Q: The target is 4a-hydroxytetrahydrobiopterin dehydratase from Alphaproteobacteria.

Target sequence: MNEKLLSYFLENNWEVRSDNKTALKVFKFKDFKCAFSWMILLAFVSENQNHHPEWKNVYNKIEVTLTTHDLGMLSERDVNLAKEMDKEFEKYIQKV

Starting nanobody: QVQLQESGGGLVMTGGSLRLSCAVSGRTDSVVFAAWFRQAPGKEREFVSGMLVESGYAYSADSVKDRFTISRDKTKNTVYLQMNSLKPEDTAVYYCAATLKDKRFNSRRPESYDYWGQGTQVTVSS

Co-folded model of the target and the binder:
Amino acid sequence: MNEKLLSYFLENNWEVRSDNKTALKVFKFKDFKCAFSWMILLAFVSENQNHHPEWKNVYNKIEVTLTTHDLGMLSERDVNLAKEMDKEFEKYIQKV
Amino acid sequence: QVQLQESGGGLVMTGGSLRLSCAVSGRTDSVVFAAWFRQAPGKEREFVSGMLVESGYAYSADSVKDRFTISRDKTKNTVYLQMNSLKPEDTAVYYCAATLKDKRFNSRRPESYDYWGQGTQVTVSS
């Protein structure tokens, strides 16, 4: 596994596996509207990157699992999408 | 089974340094990630520093990243925490923790760690 790839997930509150196959994070929002709006935004980001997450939404939570299926493991594409997910999520939690 | 034992704690003046040690024994080849946590009175355990055991990739929490460094001695199965420029707010019980291969873990969360040492007290006086 490229240490650079795993380092982003380790440092940014993603769950990882030692075999470097997947990374997982649960994003918690104020309410459903916030969660779904973030999900819609990230759906567009995912399409633009041609790289899509496994994810599910239950009310104000979105559980995201990232992997690169044709490789069977994490790649730089997963890091790039994770960075956008974290960046946009910060906008929802920076308010006082 | 994996056993962890910390040592090296003690009393130190503000601005001083300490090096903590964590002796790792038992099935040491099963450990994938080792970390240091600390717990001050009335607070929750918090992540301090951690490393991927095999590769040696290491990082520390933002609050201590310029002052604390995790490292290891492969020949002694020992993990270290070098603490420099100590401040009174660093006063806490420091714990060594480890998680095993084939597990999903979030390195910053205590719940991800299966094995813990008994802790060593670090007290930083002004």
């Amino acid at each position: 596994m490229n240490e650079k790839l795993l380092s982003y997930f380790l440092e940014n509150n993603w769950e990882v596996r030692s075999d470097n196959k997947t990374a997982l994070k649960v994003f918690k929002f104020k309410d459903f509207k916030c969660a779904f709006s973030w999900m819609i935004l990230l759906a567009f980001v995912s399409e633009n990157q041609n790289h899509h997450p496994e994810w599910k939404n239950v009310y104000n939570k979105i559980e995201v699992t990232l992997t690169t299926h044709d490789l069977g493991m994490l790649s730089e594409r997963d890091v790039n999408l994770a960075k956008e997910m974290d960046k946009e999520f910060e906008k929802y939690i920076q308010k006082v | 089974q994996v056993q962890l034992q910390e040592s090296g704690g003690g009393l130190v003046m503000t601005g001083g340094s300490l090096r903590l040690s964590c002796a790792v024994s038992g099935r040491t080849d099963s450990v994938v990630f080792a970390a240091w946590f600390r717990q001050a009175p009335g607070k929750e355990r918090e992540f301090v520093s951690g490393m991927l055991v095999e590769s040696g990739y290491a990082y520390s929490a933002d609050s201590v990243k310029d002052r604390f460094t995790i490292s290891r001695d492969k020949t002694k199965n020992t993990v270290y925490l070098q603490m420099n420029s100590l401040k009174p707010e660093d006063t806490a019980v420091y714990y060594c923790a480890a998680t095993l291969k084939d597990k999903r873990f979030n390195s910053r969360r205590p719940e991800s760690y299966d094995y813990w040492g008994q802790g060593t007290q670090v007290t930083v006086s002004s």

A: Every structure and outcome here is computed, and no binding has been measured.

Q: Numbering sequentially along each chain, what does the binder mutation Arg109Pro in CDR3 do?

A: Arg109 only grazes target Asn13. Predicted binding is sharply reduced, with no reliable pose. So faint a contact hardly explains this; proline may distort the loop.

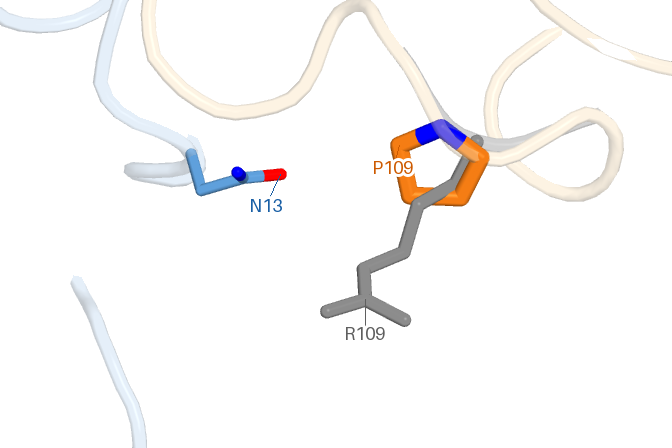
Arg109Pro overlaid on the parent pose near target Asn13, with the old side chain gray, the new orange and target residues blue. Only one of the repeated predictions is pictured each time, with dashes for its possible hydrogen bonds; the text counts only contacts that most of the models share.

Q: What about Tyr59Lys in CDR2, with Arg104Phe and Arg108Phe in CDR3?

A: Tyr59 rests on target Leu10 and Glu11, hydrogen-bonding to the Leu10 backbone. Arg104 lies against target Glu15, Arg17 and Leu24 and bonds to Thr22, while Arg108 bonds to the target's Glu11 backbone. The variant badly underperforms in silico. Its placement is uncertain, and no single mutation can be blamed.

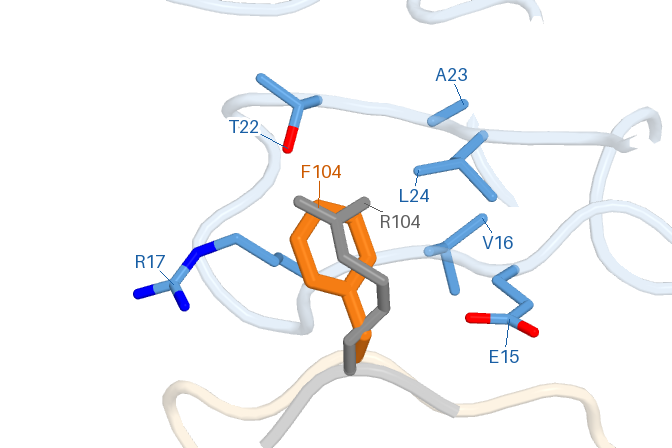
Arg104Phe near target Glu15, Arg17, Thr22 and Leu24.

Q: And Val31Ile in CDR1, with Tyr59Phe and Arg108Trp?

A: Val31 has no lasting target contact; the other two hold target Leu10 and Glu11 as described. Predicted binding is improved, making this the parent sequence. Ile31 still makes no steady contact, and Phe59 keeps the packing without the hydrogen bond. Trp108 bonds to both target residues' backbones and leans on Glu11. That added grip may help, though its contribution isn't isolated.

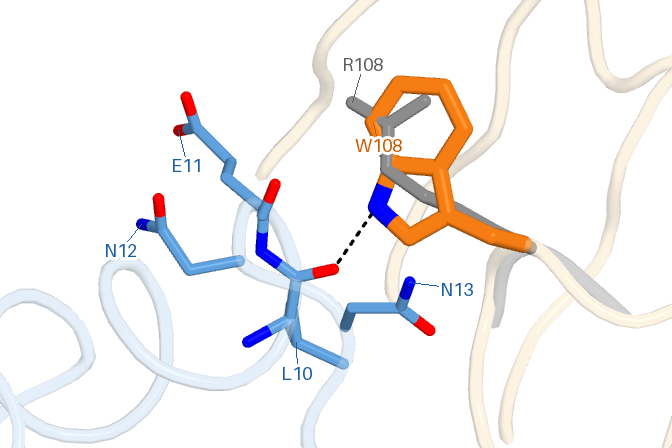
Arg108Trp beside target Leu10 through Asn13.

Q: What does Leu52Ile do in CDR2?

A: Leu52 touches target Leu6 and Leu10 in the current parent. The mutation is expected to enhance affinity and is kept. Ile52 meets target Met1, Glu3 and Leu10, and binder Phe105 now reaches Met1 too. Branching closer to the backbone probably suits this largely hydrophobic patch.

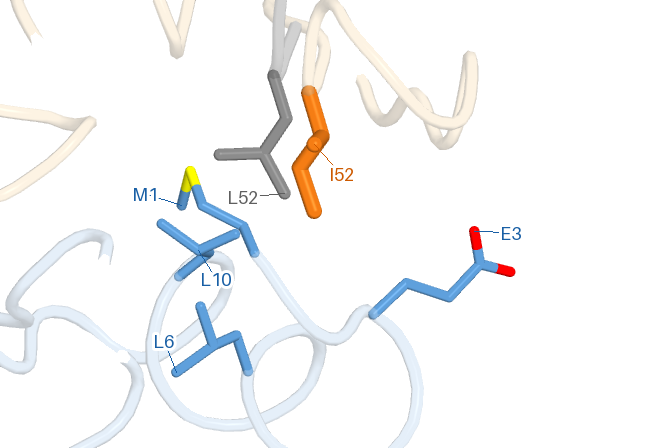
Leu52Ile among target Met1, Glu3, Leu6 and Leu10.

Q: How does nearby Ser55Thr fare?

A: Ser55 hydrogen-bonds to target Glu3. Predicted binding is essentially unchanged, so serine stays. Threonine's hydroxyl makes the same bond, and its methyl apparently adds little.

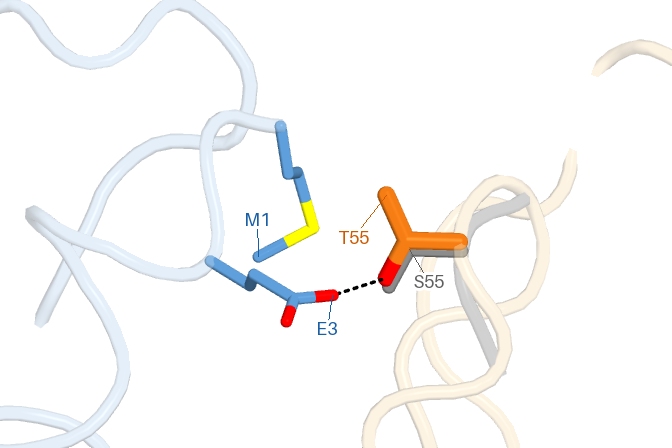
Ser55Thr near target Met1 and Glu3.

Q: Suppose Val32Gln, Tyr57Thr and Asn106Val come together, one in each CDR?

A: Val32 touches target Met1 and Ser18. Tyr57 lies along target Glu3 and Ser7 and hydrogen-bonds to Glu11. Asn106 bonds to target Asn13, including its backbone, and contacts Trp14 and Glu15. This is a far poorer predicted binder, without a dependable pose. Valine lacks asparagine's amide and threonine lacks tyrosine's reach, so several losses may combine.

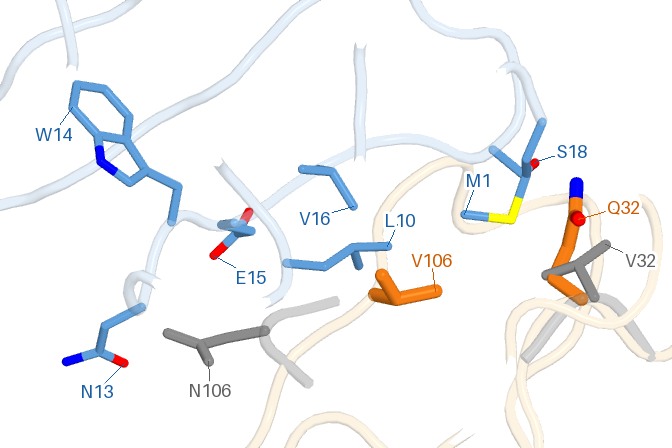
Asn106Val and Val32Gln overlaid on the parent pose near target Met1, Asn13 and Ser18.

Q: What happens with Ile52Ala, Phe105Gly and Asn106Ser?

A: Ile52 and Phe105 share target Met1 and Leu10, while Asn106 holds target Asn13. Phe105, in CDR3, also packs against target Val16 and pairs with its backbone. The step is predicted to destabilize the complex severely. No convincing arrangement emerges, plausibly because shrinking all three side chains hollows out the interface.

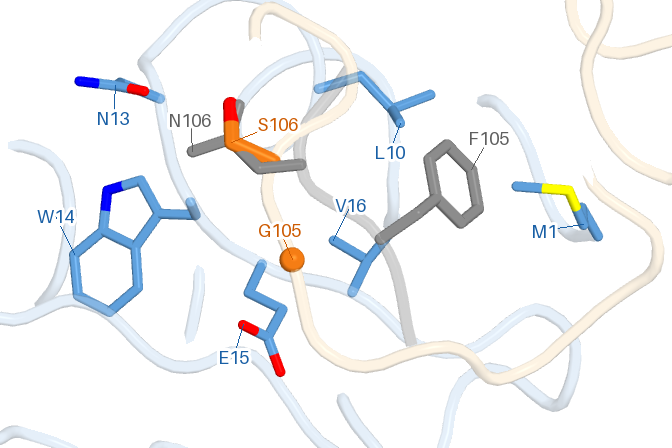
Phe105Gly and Asn106Ser overlaid on the parent pose near target Leu10, Asn13 and Val16.

Q: How about Phe59Tyr, Arg104Glu and Trp108Arg?

A: Phe59 and Trp108 engage target Leu10 and Glu11, with Trp108 now also touching Asn13; Arg104 rests against target Glu15 and Arg17. Predicted binding falls steeply, leaving the pose unresolved. Two mutations restore starting residues, which casts suspicion on Glu104 repelling target Glu15, although that effect isn't isolated.

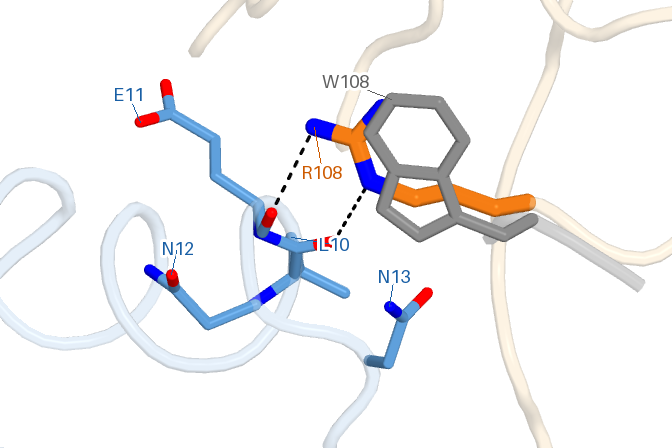
Trp108Arg beside target Leu10 through Asn13.

Q: What comes of Tyr57Pro with Phe105Met?

A: Tyr57 spans target Glu3, Ser7 and Glu11, and Phe105 covers target Met1, Leu10 and Val16. The pair is expected to reduce affinity greatly. New contacts can't be trusted, but losing both rings could cost substantial packing.

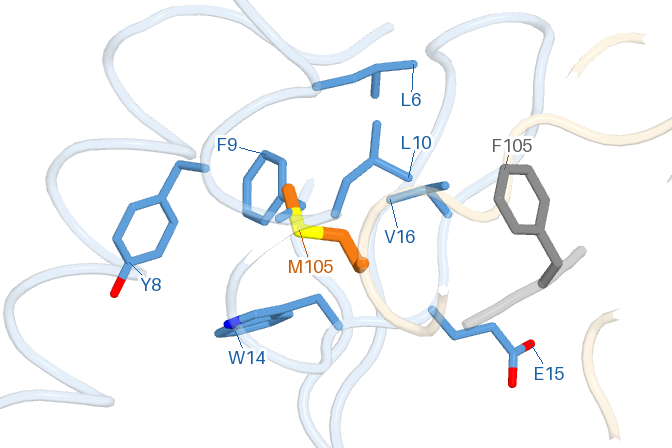
Phe105Met overlaid on the parent pose near target Leu6, Leu10 and Val16.

Q: And Val32Ser, Tyr57Glu and Phe105Leu?

A: Val32 adjoins target Met1 and Ser18, Tyr57 bonds to target Glu11, and Phe105 sits against target Leu10 and Val16. In silico, this variant underperforms by a wide margin and finds no clear position. Among other possible causes, Glu57 would bring negative charge between target Glu3 and Glu11.

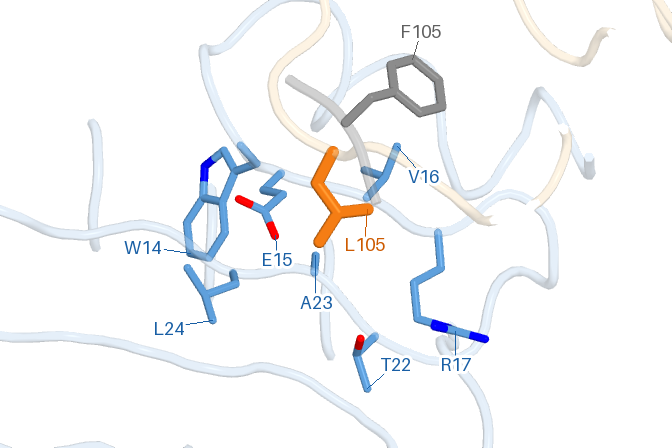
Phe105Leu overlaid on the parent pose near target Glu15, Val16 and Arg17.

Q: What does Ile52Tyr do alone?

A: Ile52 nestles against target Met1, Glu3 and Leu10. Tyrosine makes a much poorer predicted binder, with no credible pose. Its ring is probably too bulky for a site that accommodates leucine and isoleucine.

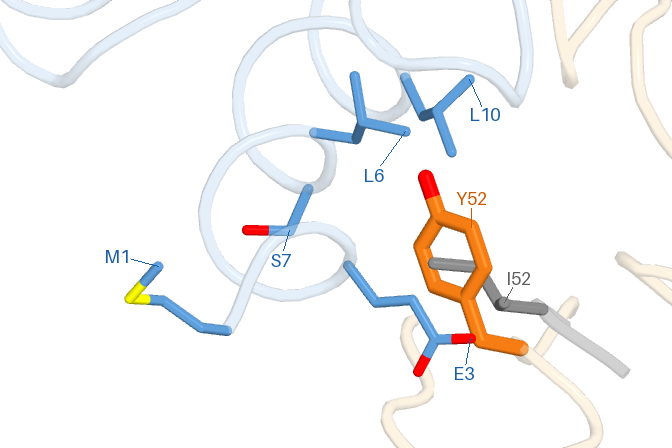
Ile52Tyr among target Met1, Glu3, Leu6, Ser7 and Leu10.

Q: How do Ser55Asn and Tyr57Phe fare together?

A: The original hydroxyls bond to target Glu3 and Glu11, respectively. Predicted binding is heavily reduced, and the docking becomes uncertain. Phenylalanine retains the ring but cannot make that hydrogen bond, while asparagine changes the reach at 55. Either could be responsible.

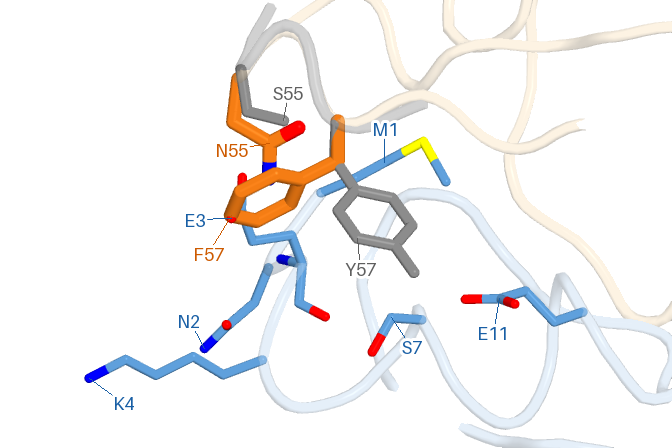
Tyr57Phe and Ser55Asn overlaid on the parent pose near target Glu3, Ser7 and Glu11.

Q: What about Thr99Ile and Lys103Ser in CDR3?

A: Thr99 has no consistent target contact, and Lys103 merely brushes target Val16, Arg17 and Ser18. The variant outperforms in silico and becomes the parent sequence. Ile99 still has no steady contact, but Ser103's backbone hydrogen-bonds to target Ser18, including its backbone. Binder Phe33 shifts from target Leu10 to Met1, and binder Val32 leaves Ser18. A smaller residue at 103 may let the loop settle closer, though Ile99 could contribute indirectly.

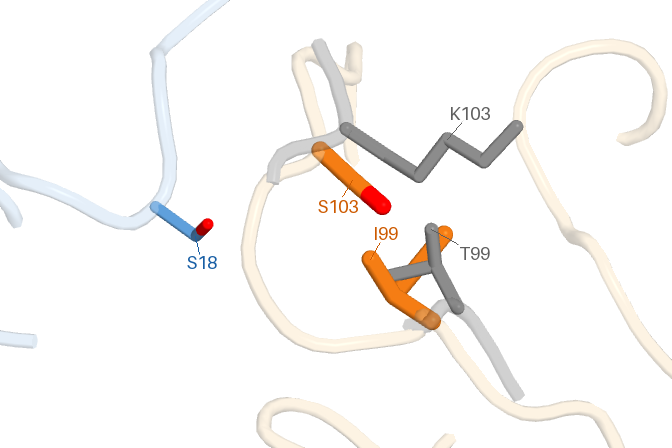
Lys103Ser and Thr99Ile with target Ser18.

Q: What follows from Tyr57His, Phe105Met and Ser107Ala?

A: Tyr57 bonds to target Glu11, Phe105 covers target Met1, Leu10 and Val16, and Ser107 bonds to the target's Leu10 backbone. These mutations are predicted to destabilize the complex greatly. With no trustworthy pose, lost packing and lost hydroxyls both remain plausible causes.

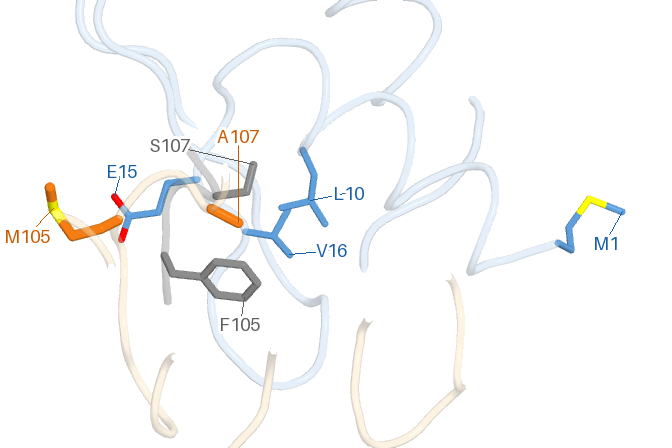
Phe105Met and Ser107Ala near target Met1, Leu10, Glu15 and Val16.

Q: And Phe105His by itself?

A: Phe105 contacts target Met1, Leu10 and Val16, all nonpolar. Predicted binding drops drastically, and no pose is well supported. Histidine could offer the same backbone pairing, so its smaller, polar ring is the likely problem.

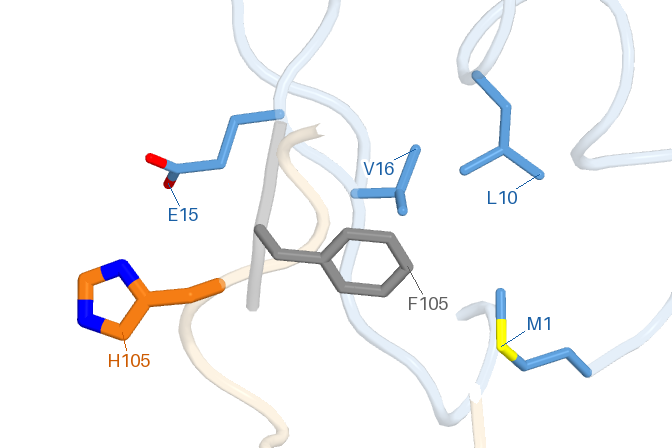
Phe105His overlaid on the parent pose near target Met1, Leu10, Glu15 and Val16.

Q: What does Tyr57Asn do alone?

A: Tyr57 packs along target Glu3 and Ser7 while bonding to Glu11. Asparagine is expected to reduce affinity sharply, leaving the placement unclear. It can donate hydrogen bonds, but probably lacks the length and flat surface to span this stretch of helix.

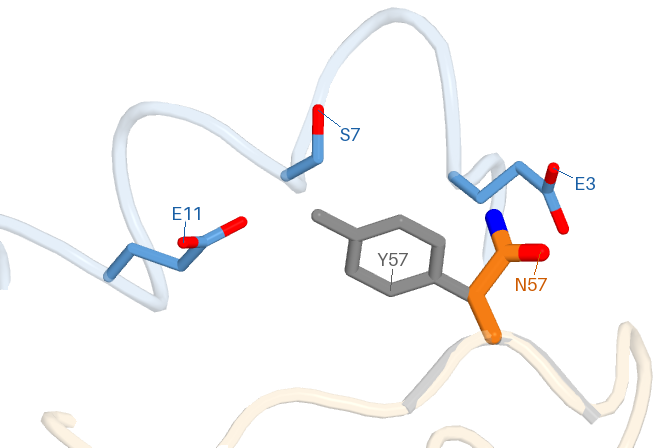
Tyr57Asn overlaid on the parent pose beside target Glu3, Ser7 and Glu11.

Q: Which design comes out best overall?

A: The one carrying Val31Ile, Leu52Ile, Tyr59Phe, Thr99Ile, Lys103Ser and Arg108Trp. It is a far better predicted binder than the start, with a confidently modelled interface.

Final sequence: QVQLQESGGGLVMTGGSLRLSCAVSGRTDSIVFAAWFRQAPGKEREFVSGMIVESGYAFSADSVKDRFTISRDKTKNTVYLQMNSLKPEDTAVYYCAAILKDSRFNSWRPESYDYWGQGTQVTVSS

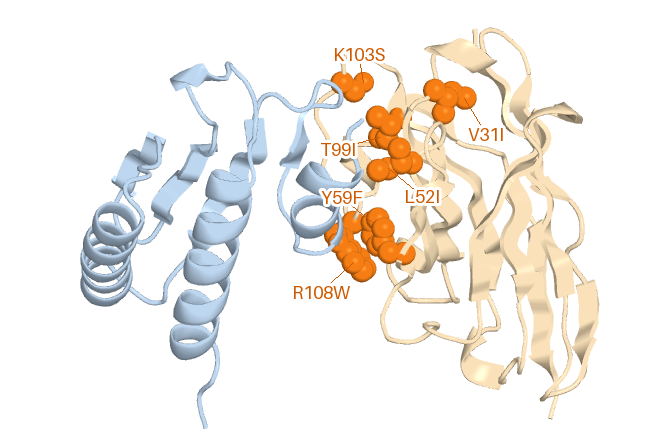
The final complex, with the target pale blue, the binder pale orange and mutated side chains as orange spheres.

Q: What does this target want from a binder?

A: The predictions favor hydrophobic cover for target Met1, Leu10 and Val16, supplied by the binder's compact Ile52 and aromatic Phe105. Along the target's acidic helix, they favor tyrosine at binder position 57, reaching Glu11, and a small hydroxyl residue at 55, bonding to Glu3.

With support only from combined mutations, they also favor binder Phe59 and Trp108 around target Leu10 and Glu11, and Ser103 beside target Ser18. Binder Asn106 and Ser107 add hydrogen bonds to the target backbone, and Arg104 forms a salt bridge with target Glu15 in the final model.

On the binder, the predictions argue against proline at 109, a bulky ring at 52, a polar ring at 105 and a short side chain at 57. More tentatively, they disfavor negative charge facing the target's glutamates.